User: A tyrosine on one of the target's helices sits in this binding site, along with a short stretch of strand. The target is the uncharacterized HTH-type transcriptional regulator VC_2383 from Vibrio cholerae serotype O1, and the binder is a 66-residue helical minibinder.

Target: MLLEGIETLLVLSKEKTMSRTGSQLYISQSAVSKRIANLEKKLGKKLIVPAGRHIKLTADAEQLIASIGPTFNELHGLIFEQQTLEDNTLLRMDCSETLVAGYLGQTMGQHRKQDPHWVITTNHTPRIVENVQSGKATLGFCAGYLPANHGLLTFHLGDEPFTVISQAPLHALPSELITNDLANPANTYQAAMLHKQGIRPAMEMDSYTAAAQLALGGMLPALVPRSIVSTLKIEPQHCFDFAELADLTRPIHICLRASRYRSSRVQALITALHDAVPKAVLAPSA

Starting binder: MRDRLEVLETQLETARRRKPSESEKSIYRQMLEQARRELEESPGDDSEMRREVIRAYRELERILNQ

Predicted starting complex, target first:
Amino acid sequence: MLLEGIETLLVLSKEKTMSRTGSQLYISQSAVSKRIANLEKKLGKKLIVPAGRHIKLTADAEQLIASIGPTFNELHGLIFEQQTLEDNTLLRMDCSETLVAGYLGQTMGQHRKQDPHWVITTNHTPRIVENVQSGKATLGFCAGYLPANHGLLTFHLGDEPFTVISQAPLHALPSELITNDLANPANTYQAAMLHKQGIRPAMEMDSYTAAAQLALGGMLPALVPRSIVSTLKIEPQHCFDFAELADLTRPIHICLRASRYRSSRVQALITALHDAVPKAVLAPSA
Amino acid sequence: MRDRLEVLETQLETARRRKPSESEKSIYRQMLEQARRELEESPGDDSEMRREVIRAYRELERILNQ
């Protein structure tokens, strides 16, 4: 009843028409319309308005989908685990962009052949953790330190080293670097190391890819994680490692709510993510 | 502690069906470490759930060390 209405609204938000929604749910277009109308009556809010061939969601509908959709998907996954039906519930992985760009292409392309029912979104680690805690994401794939007291099941995949990118050869540790956003709490460890070494973050970028490209163009050297070298296929002659920065690493984690671990599909994704990060890229264990 | 038991038992089911890969062993080690820390954080909580976690911990550790 209420859950039928929410399910119908979620499908309608993706399919955009009553007809396609009905086809997806194996019900008539009129049944779709009735379920939405009943949901609107129960909530006391308009959720849809007509827009030509398609429907348009109201602001109230968009807020409802954002707040309830992840929890509804989690409930569906748990119910399907108790049934003999094939589990095709959409799994959402919220990932640090650099890890997607550097490591996930081939492994996740291969995994899609076995299980096509997942999507990747990208965010910074604090937002990823929030999305996993709320159930908006099934899994987090995080670069950098996790917030304290997150309450999640985590797997540490290793510590990713940084490197210095420069167009010209570097013969000593630079006094200035292009860096990422050091105000992001997930990156404060970088700020601490740079301060210890007397290095000024001359330019803070929201994108390591942008930082690397500026460095390759000769502006200033850039401090980037090794995943960027993989992403951009940066030649070794442009990568410079300094003993003073050898301890500068970032952890790579998978995080999830512990209740999601019982899904075999989730376990398979965790293994795929674990295998996607090459051990050769990671810092040696202490 | 209930969530911890469910995670460990889920992993034991997989481990009994096939020999773990090196990546799976890495995951198992982390599960064991997390369980150990939880048990240490509540040493006065002597419950049936706690005893079941210890049992599952020991069984998964045994499989890992084969």
């Amino acid at each position: 009843m209420l859950l039928e209405g929410i399910e119908t609204l979620l499908v309608l938000s993706k399919e955009k028409t009553m007809s396609r929604t009905g086809s997806q749910l194996y019900i008539s277009q009129s049944a779709v319309s009735k379920r939405i109308a009943n949901l609107e009556k129960k909530l006391g809010k308009k959720l849809i308005v007509p827009a030509g061939r398609h429907i348009k969601l109201t602001a109230d509908a968009e807020q409802l989908i954002a707040s309830i959709g992840p929890t509804f998907n989690e409930l569906h996954g748990l119910i399907f685990e108790q049934q003999t039906l094939e589990d095709n519930t959409l799994l959402r992985m919220d990932c640090s962009e650099t890890l997607v760009a550097g490591y996930l292409g081939q492994t996740m392309g291969q995994h899609r052949k076995q299980d096509p029912h997942w999507v990747i979104t990208t965010n910074h680690t604090p937002r990823i953790v929030e999305n996993v805690q709320s159930g908006k994401a099934t899994l987090g794939f995080c670069a950098g330190y996790l917030p304290a007291n997150h309450g999640l099941l985590t797997f540490h995949l290793g510590d990713e080293p940084f490197t210095v990118i420069s167009q010209a050869p570097l013969h000593a540790l630079p006094s200035e670097l292009i860096t990422n956003d050091l105000a992001n709490p997930a990156n404060t460890y970088q700020a601490a190391m740079l301060h210890k070494q007397g290095i000024r973050p001359a330019m803070e970028m929201d994108s390591y890819t942008a930082a690397a490209q500026l460095a390759l163009g000769g502006m200033l050297p850039a401090l980037v994680p090794r995943s960027i070298v993989s992403t951009l296929k940066i030649e070794p002659q442009h990568c410079f490692d300094f003993a003073e920065l050898a301890d500068l690493t970032r952890p790579i984690h998978i995080c999830l709510r512990a209740s999601r671990y019982r899904s075999s599909r989730v376990q398979a994704l965790i293994t795929a993510l674990h295998d996607a990060v090459p051990k050769a890229v990671l810092a040696p264990s202490a | 502690m209930r969530d911890r038991l469910e995670v460990l038992e889920t992993q034991l089911e997989t481990a009994r069906r096939r020999k773990p890969s090196e990546s799976e062993k890495s995951i198992y080690r982390q599960m064991l470490e997390q369980a150990r820390r939880e048990l240490e954080e509540s040493p006065g909580d002597d419950s049936e759930m706690r005893r079941e976690v210890i049992r599952a911990y020991r069984e998964l550790e045994r499989i890992l060390n084969q």

How do they meet?

Reply: That tyrosine, target Tyr261, touches binder Val7, Thr10 and Gln11 on helix 1 and Met31 on helix 2. Helix 2 also lies against the target strand around Phe155. However believable they look, all structures and binding effects here are computed, not measured.

User: What does Glu38Ala do in binder helix 2?

Reply: It is predicted to be harmless but brings no gain, so it is not kept. Neither side chain has a lasting contact with the target.

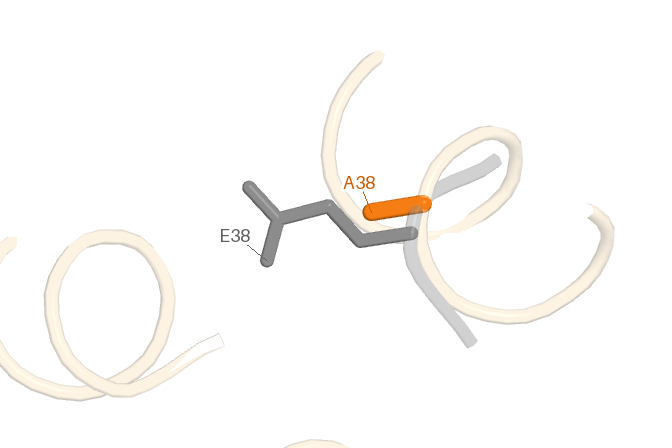
Glu38Ala, with no target residue near enough to draw; close-ups show old side chains in gray, new ones in orange and target residues in blue. Each close-up shows one of several predicted models, with close polar atoms joined by dashes; only those that persist from model to model count as bonds in the text.

User: And Val7Tyr, in helix 1?

Reply: This variant ranks worse. Valine rests against target Leu153 and Tyr261, whereas the tyrosine cannot be placed reliably. Its ring may be too large for the space, and valine stays.

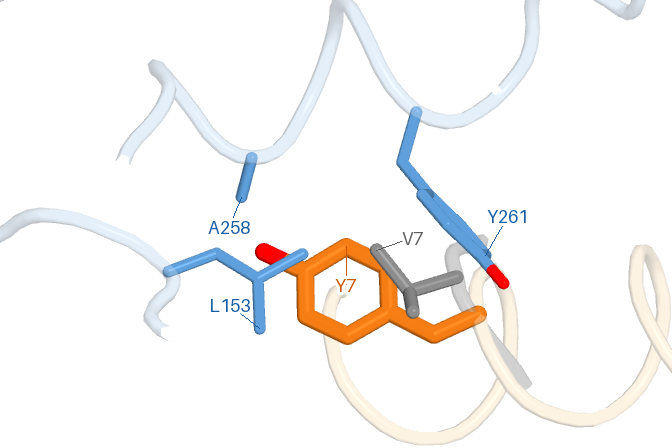
Val7Tyr beside target Leu153, Ala258 and Tyr261.

User: What about Glu6Arg with Gln34His?

Reply: The predicted effect is neutral, and neither is adopted. Binder Glu6 forms a salt bridge with target Arg262, and Gln34 hydrogen-bonds to the backbone of target Thr154. The positions of both replacements are uncertain, so the contacts cannot explain the tolerance.

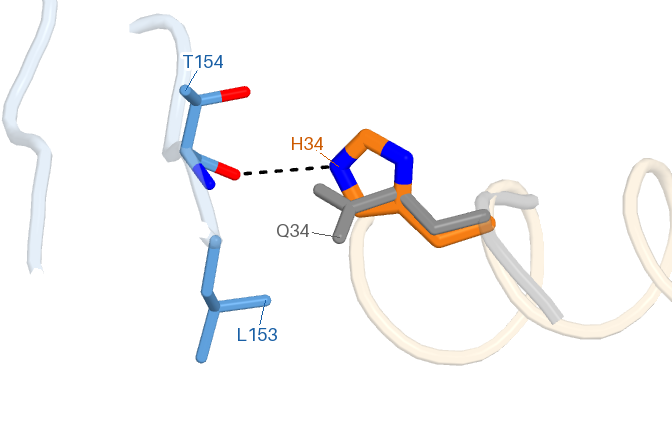
Gln34His with target Leu153 and Thr154.

User: How does Met31Ile fare?

Reply: It is predicted to bind more tightly and becomes the running best. Both side chains sit against target Phe155 and Tyr261. Isoleucine is more compact and less flexible than methionine, so its shape may suit these aromatic rings better.

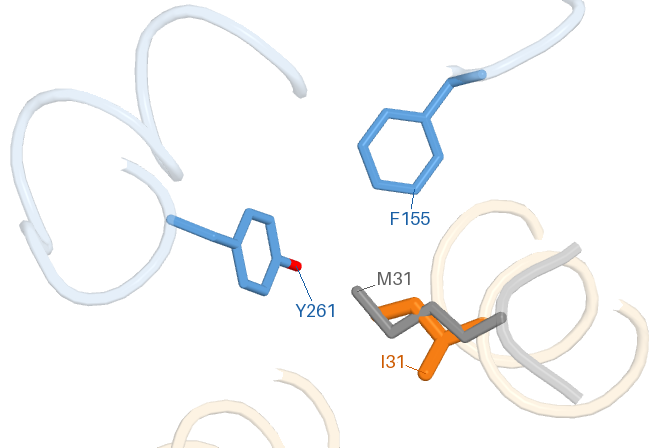
Met31Ile with target Phe155 and Tyr261.

User: What happens on adding Gln11Ala and Ile27Leu?

Reply: The predicted effect is strongly positive, and both carry forward. Binder Gln11 leans on target Tyr261 and hydrogen-bonds to it, while alanine only grazes it. On helix 2, Leu27 retains isoleucine's contacts with target Phe155 and His274 and adds Ile270. A smaller residue at 11 may let the helices settle closer, or leucine may fit the hydrophobic patch better, but the credit cannot be divided.

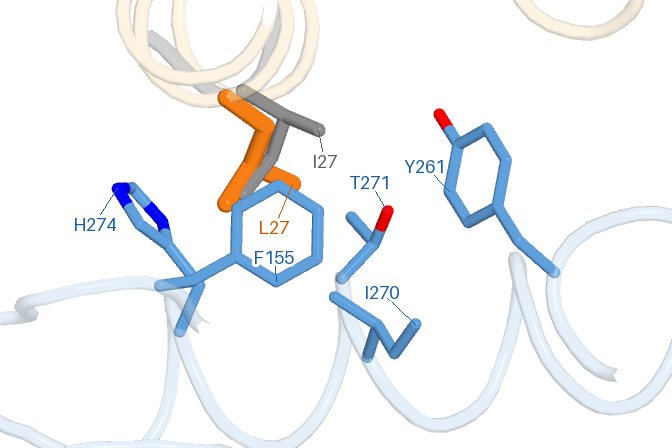
Ile27Leu among target Phe155, Tyr261, Ile270, Thr271 and His274.

User: What does Val7Trp do?

Reply: It is predicted to impair binding severely and is dropped. Valine here contacts target Leu153, Ala258 and Tyr261. Tryptophan trades Tyr261 for Leu152, which suggests that its bulky ring cannot occupy valine's niche. A new hydrogen bond from binder Ser26 to target His274 does not compensate.

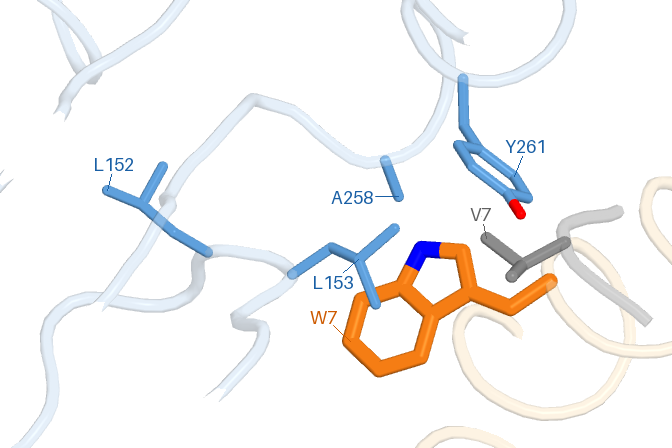
Val7Trp with target Leu152, Leu153, Ala258 and Tyr261.

User: And Val7Gln, Leu27Val and Gln30Glu together?

Reply: The variant ranks far worse than the running best, and none of the new side chains has a dependable placement. At stake are the nonpolar contacts of binder Val7 and Leu27, plus Gln30's packing against target Phe155 and His156 and its hydrogen bond to the His156 backbone. Added polarity and a shorter residue at 27 plausibly suit this surface poorly, though no single mutation can be blamed.

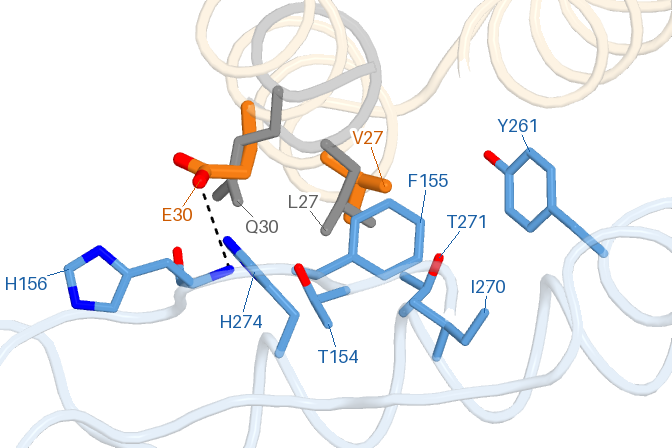
Leu27Val and Gln30Glu near target Phe155, His156, Ile270 and His274.

User: How about Glu6Gln with Val7Met?

Reply: This pair is predicted to bind more weakly, so it is left behind. Gln6 still touches target Arg262 but cannot form the salt bridge. Met7 has the same partners as valine. The cost could come from the lost charge, the longer side chain at 7, or both.

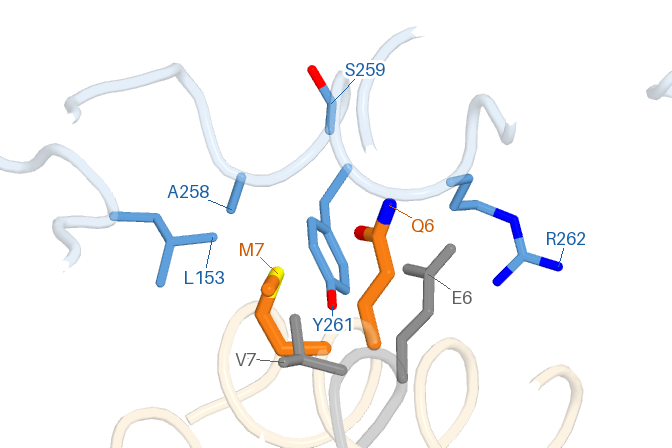
Glu6Gln and Val7Met with target Leu153, Ala258, Tyr261 and Arg262.

User: What comes of Leu27Ile plus Tyr28His?

Reply: Predicted binding is about the same, and the running best stands. Ile27 keeps target Phe155, Ile270 and His274 and adds Tyr261, which either residue at 28 only brushes. Binder Ser23 and Ser26 gain hydrogen bonds to target His274 without net benefit. Since isoleucine is tolerated again, Gln11Ala may explain much of the earlier gain, although Tyr28His clouds the comparison.

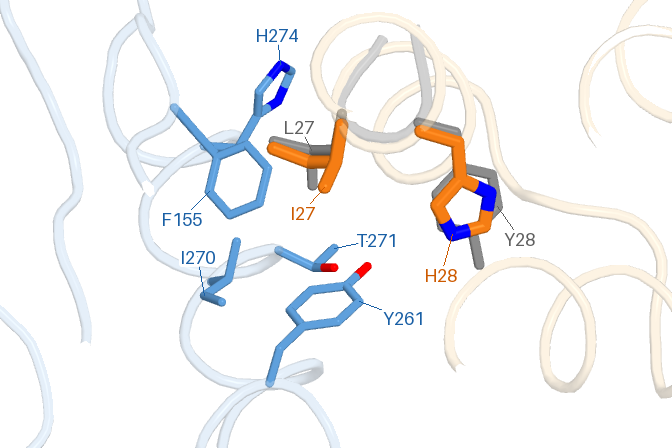
Leu27Ile and Tyr28His with target Phe155, Tyr261, Ile270 and His274.

User: What about Ser23Thr, Arg29Trp and Glu38Ala, all in helix 2?

Reply: Together they are predicted to improve binding, and all three join the running best. Thr23 preserves serine's hydrogen bond to target Asp275 and, with its extra methyl group, also packs against Thr271 and His274. Positions 29 and 38 make no persistent target contact before or after. That makes threonine the most visible explanation, though its effect is not isolated.

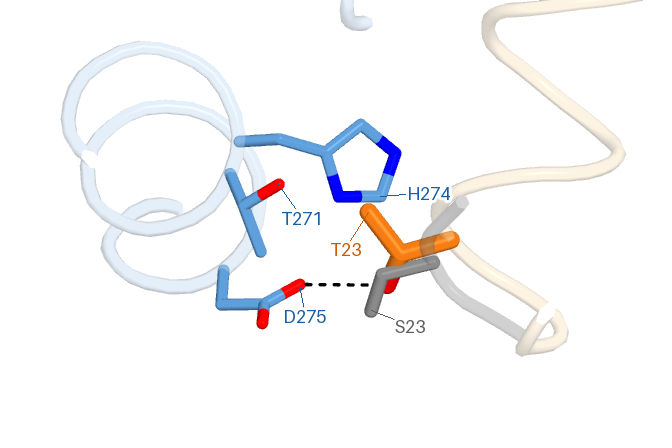
Ser23Thr with target Thr271, His274 and Asp275.

User: And Glu6Leu, Thr14Asp and Thr23Ala?

Reply: The predicted effect is negative, so none is kept. Leu6 replaces the salt bridge with packing against target Ser259 and Arg262, while position 14 in helix 1 skims target Gln267 either way. Ala23 still touches His274 but loses Thr271 and the hydrogen bond to Asp275, and binder Leu27 loses target Ile270. A looser hold by helix 2 may contribute.

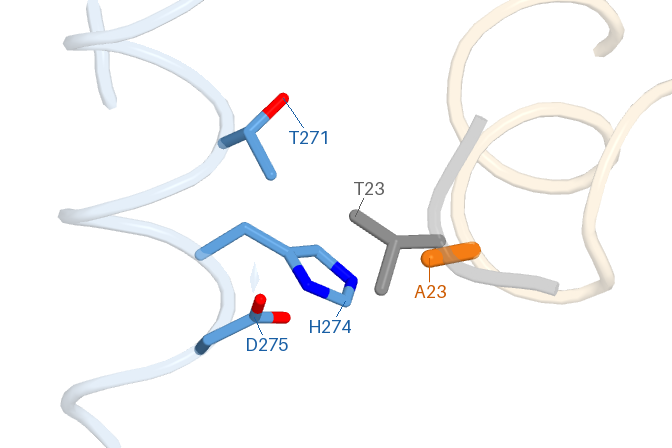
Thr23Ala with target Thr271, His274 and Asp275.

User: How do Thr10Val, Leu27Ile and Ile31Leu fare?

Reply: They are predicted to be very harmful and are discarded. The contacts offer little explanation: Val10 still meets target Tyr261 and Arg262, Ile27 meets Phe155 and Ile270, and Leu31 adds Leu153 to Phe155 and Tyr261. Binder Ser26 even gains a hydrogen bond to target His274. With isoleucine tolerated at 27 earlier, suspicion falls on the lost hydroxyl at 10 or the altered branching at 31.

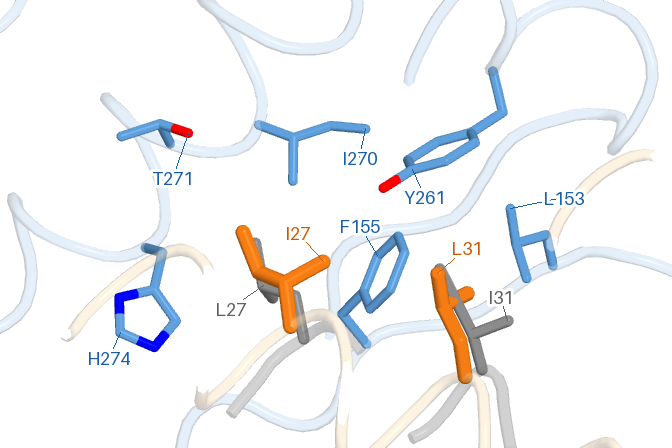
Leu27Ile and Ile31Leu with target Leu153, Phe155, Tyr261 and Ile270.

User: What do Glu6Lys, Val7Leu and Ala11Gly do to helix 1?

Reply: The variant is predicted to bind much more weakly, leaving the running best unchanged. Lys6 loses the salt bridge and hardly reaches target Arg262, now a like charge. Leu7 keeps valine's partners, and Gly11 gives up a faint contact with target Tyr261. Extra bulk at 7 or glycine's tendency to loosen helices may add to the cost. Binder Trp29 gains contact with target Ala286, without rescuing the variant.

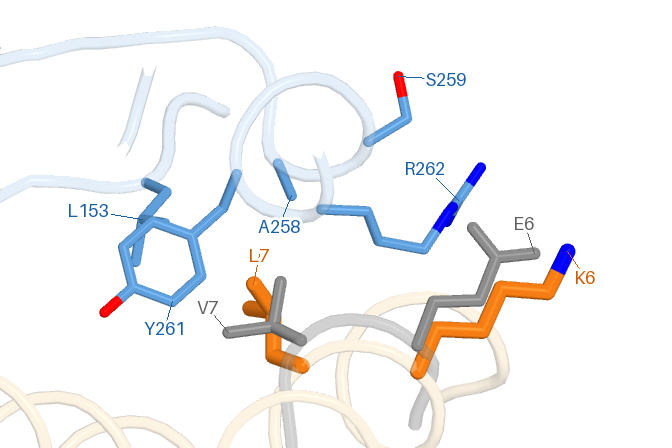
Glu6Lys and Val7Leu with target Leu153, Ala258, Tyr261 and Arg262.

User: And Glu6Asp with Val53Ala?

Reply: These rank level with the running best and are not adopted. The shorter aspartate still forms the salt bridge to target Arg262, and position 53 in helix 3 has no stable target contact. Binder Arg4 gains a hydrogen bond to the backbone of target Leu152, with no evident advantage.

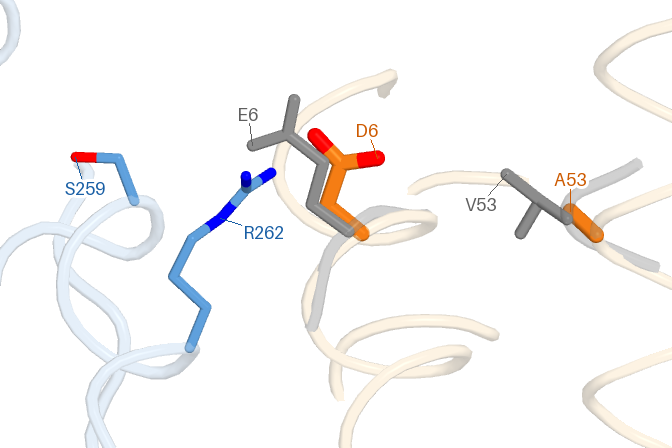
Glu6Asp and Val53Ala, with target Ser259 and Arg262.

User: What does Ile54Val do?

Reply: Its predicted effect is neutral, so isoleucine stays. Neither residue at this helix 3 position engages the target, which probably explains why trimming it matters little.

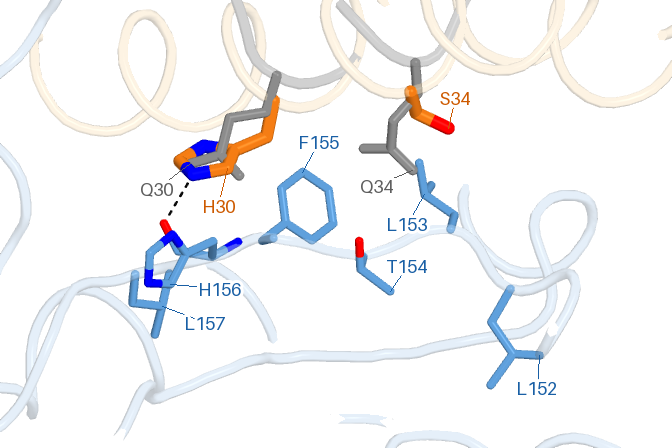
A close-up belonging to Gln30His and Gln34Ser.User: Those two belong to a separate variant, which precedes Ile54Val and starts from the same running best. How does that variant, Thr10Met with Gln30His and Gln34Ser, fare?

Reply: It ranks far worse and is not kept. Met10 and His30 preserve the old contacts, and binder Ser26 gains a hydrogen bond to target His274. Ser34, however, loses the bond to the target Thr154 backbone and only brushes Leu153. Serine may be too short, though the changes at 10 and 30 could also matter.

User: So which design is Ile54Val compared with?

Reply: The running best that gains Ser23Thr, Arg29Trp and Glu38Ala, and the two rank about the same.

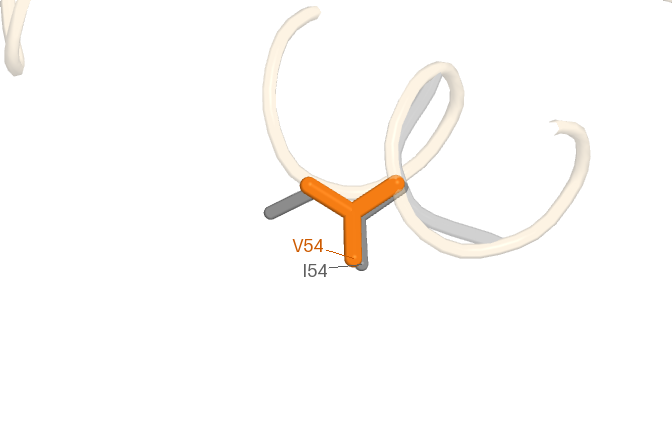
Ile54Val, with no target residue near enough to draw.

User: Which design is best overall?

Reply: The best design is: MRDRLEVLETALETARRRKPSETEKSLYWQILEQARRALEESPGDDSEMRREVIRAYRELERILNQ

It carries Gln11Ala, Ser23Thr, Ile27Leu, Arg29Trp, Met31Ile and Glu38Ala, ranks far better than the start, and has a confidently predicted interface.

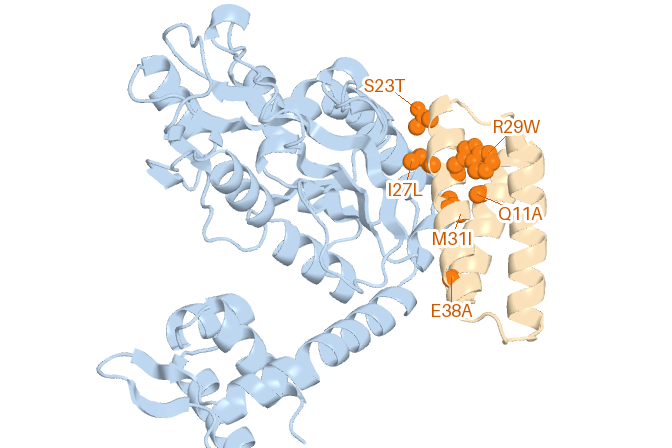
The final complex, with the target in pale blue, the binder in pale orange and side chains that differ from the start as orange spheres.

User: What does this target want from a binder?

Reply: The predictions favor closely fitted aliphatic residues against target Leu153, Phe155, Tyr261 and Ile270: valine at binder position 7, leucine or isoleucine at 27 and isoleucine at 31, with threonine at 10 and a small alanine at 11. Around these, they favor Thr23 bonding to target Asp275, and Gln30 and Gln34 bonding to the strand backbone. An acidic residue at 6 pairs with target Arg262, although it may not be essential. The clearest thing to avoid is a larger residue at 7, since every variant with one ranks worse. Replacing Thr10, Gln30 or Ile31 also looks risky, though that evidence comes only from combined mutations.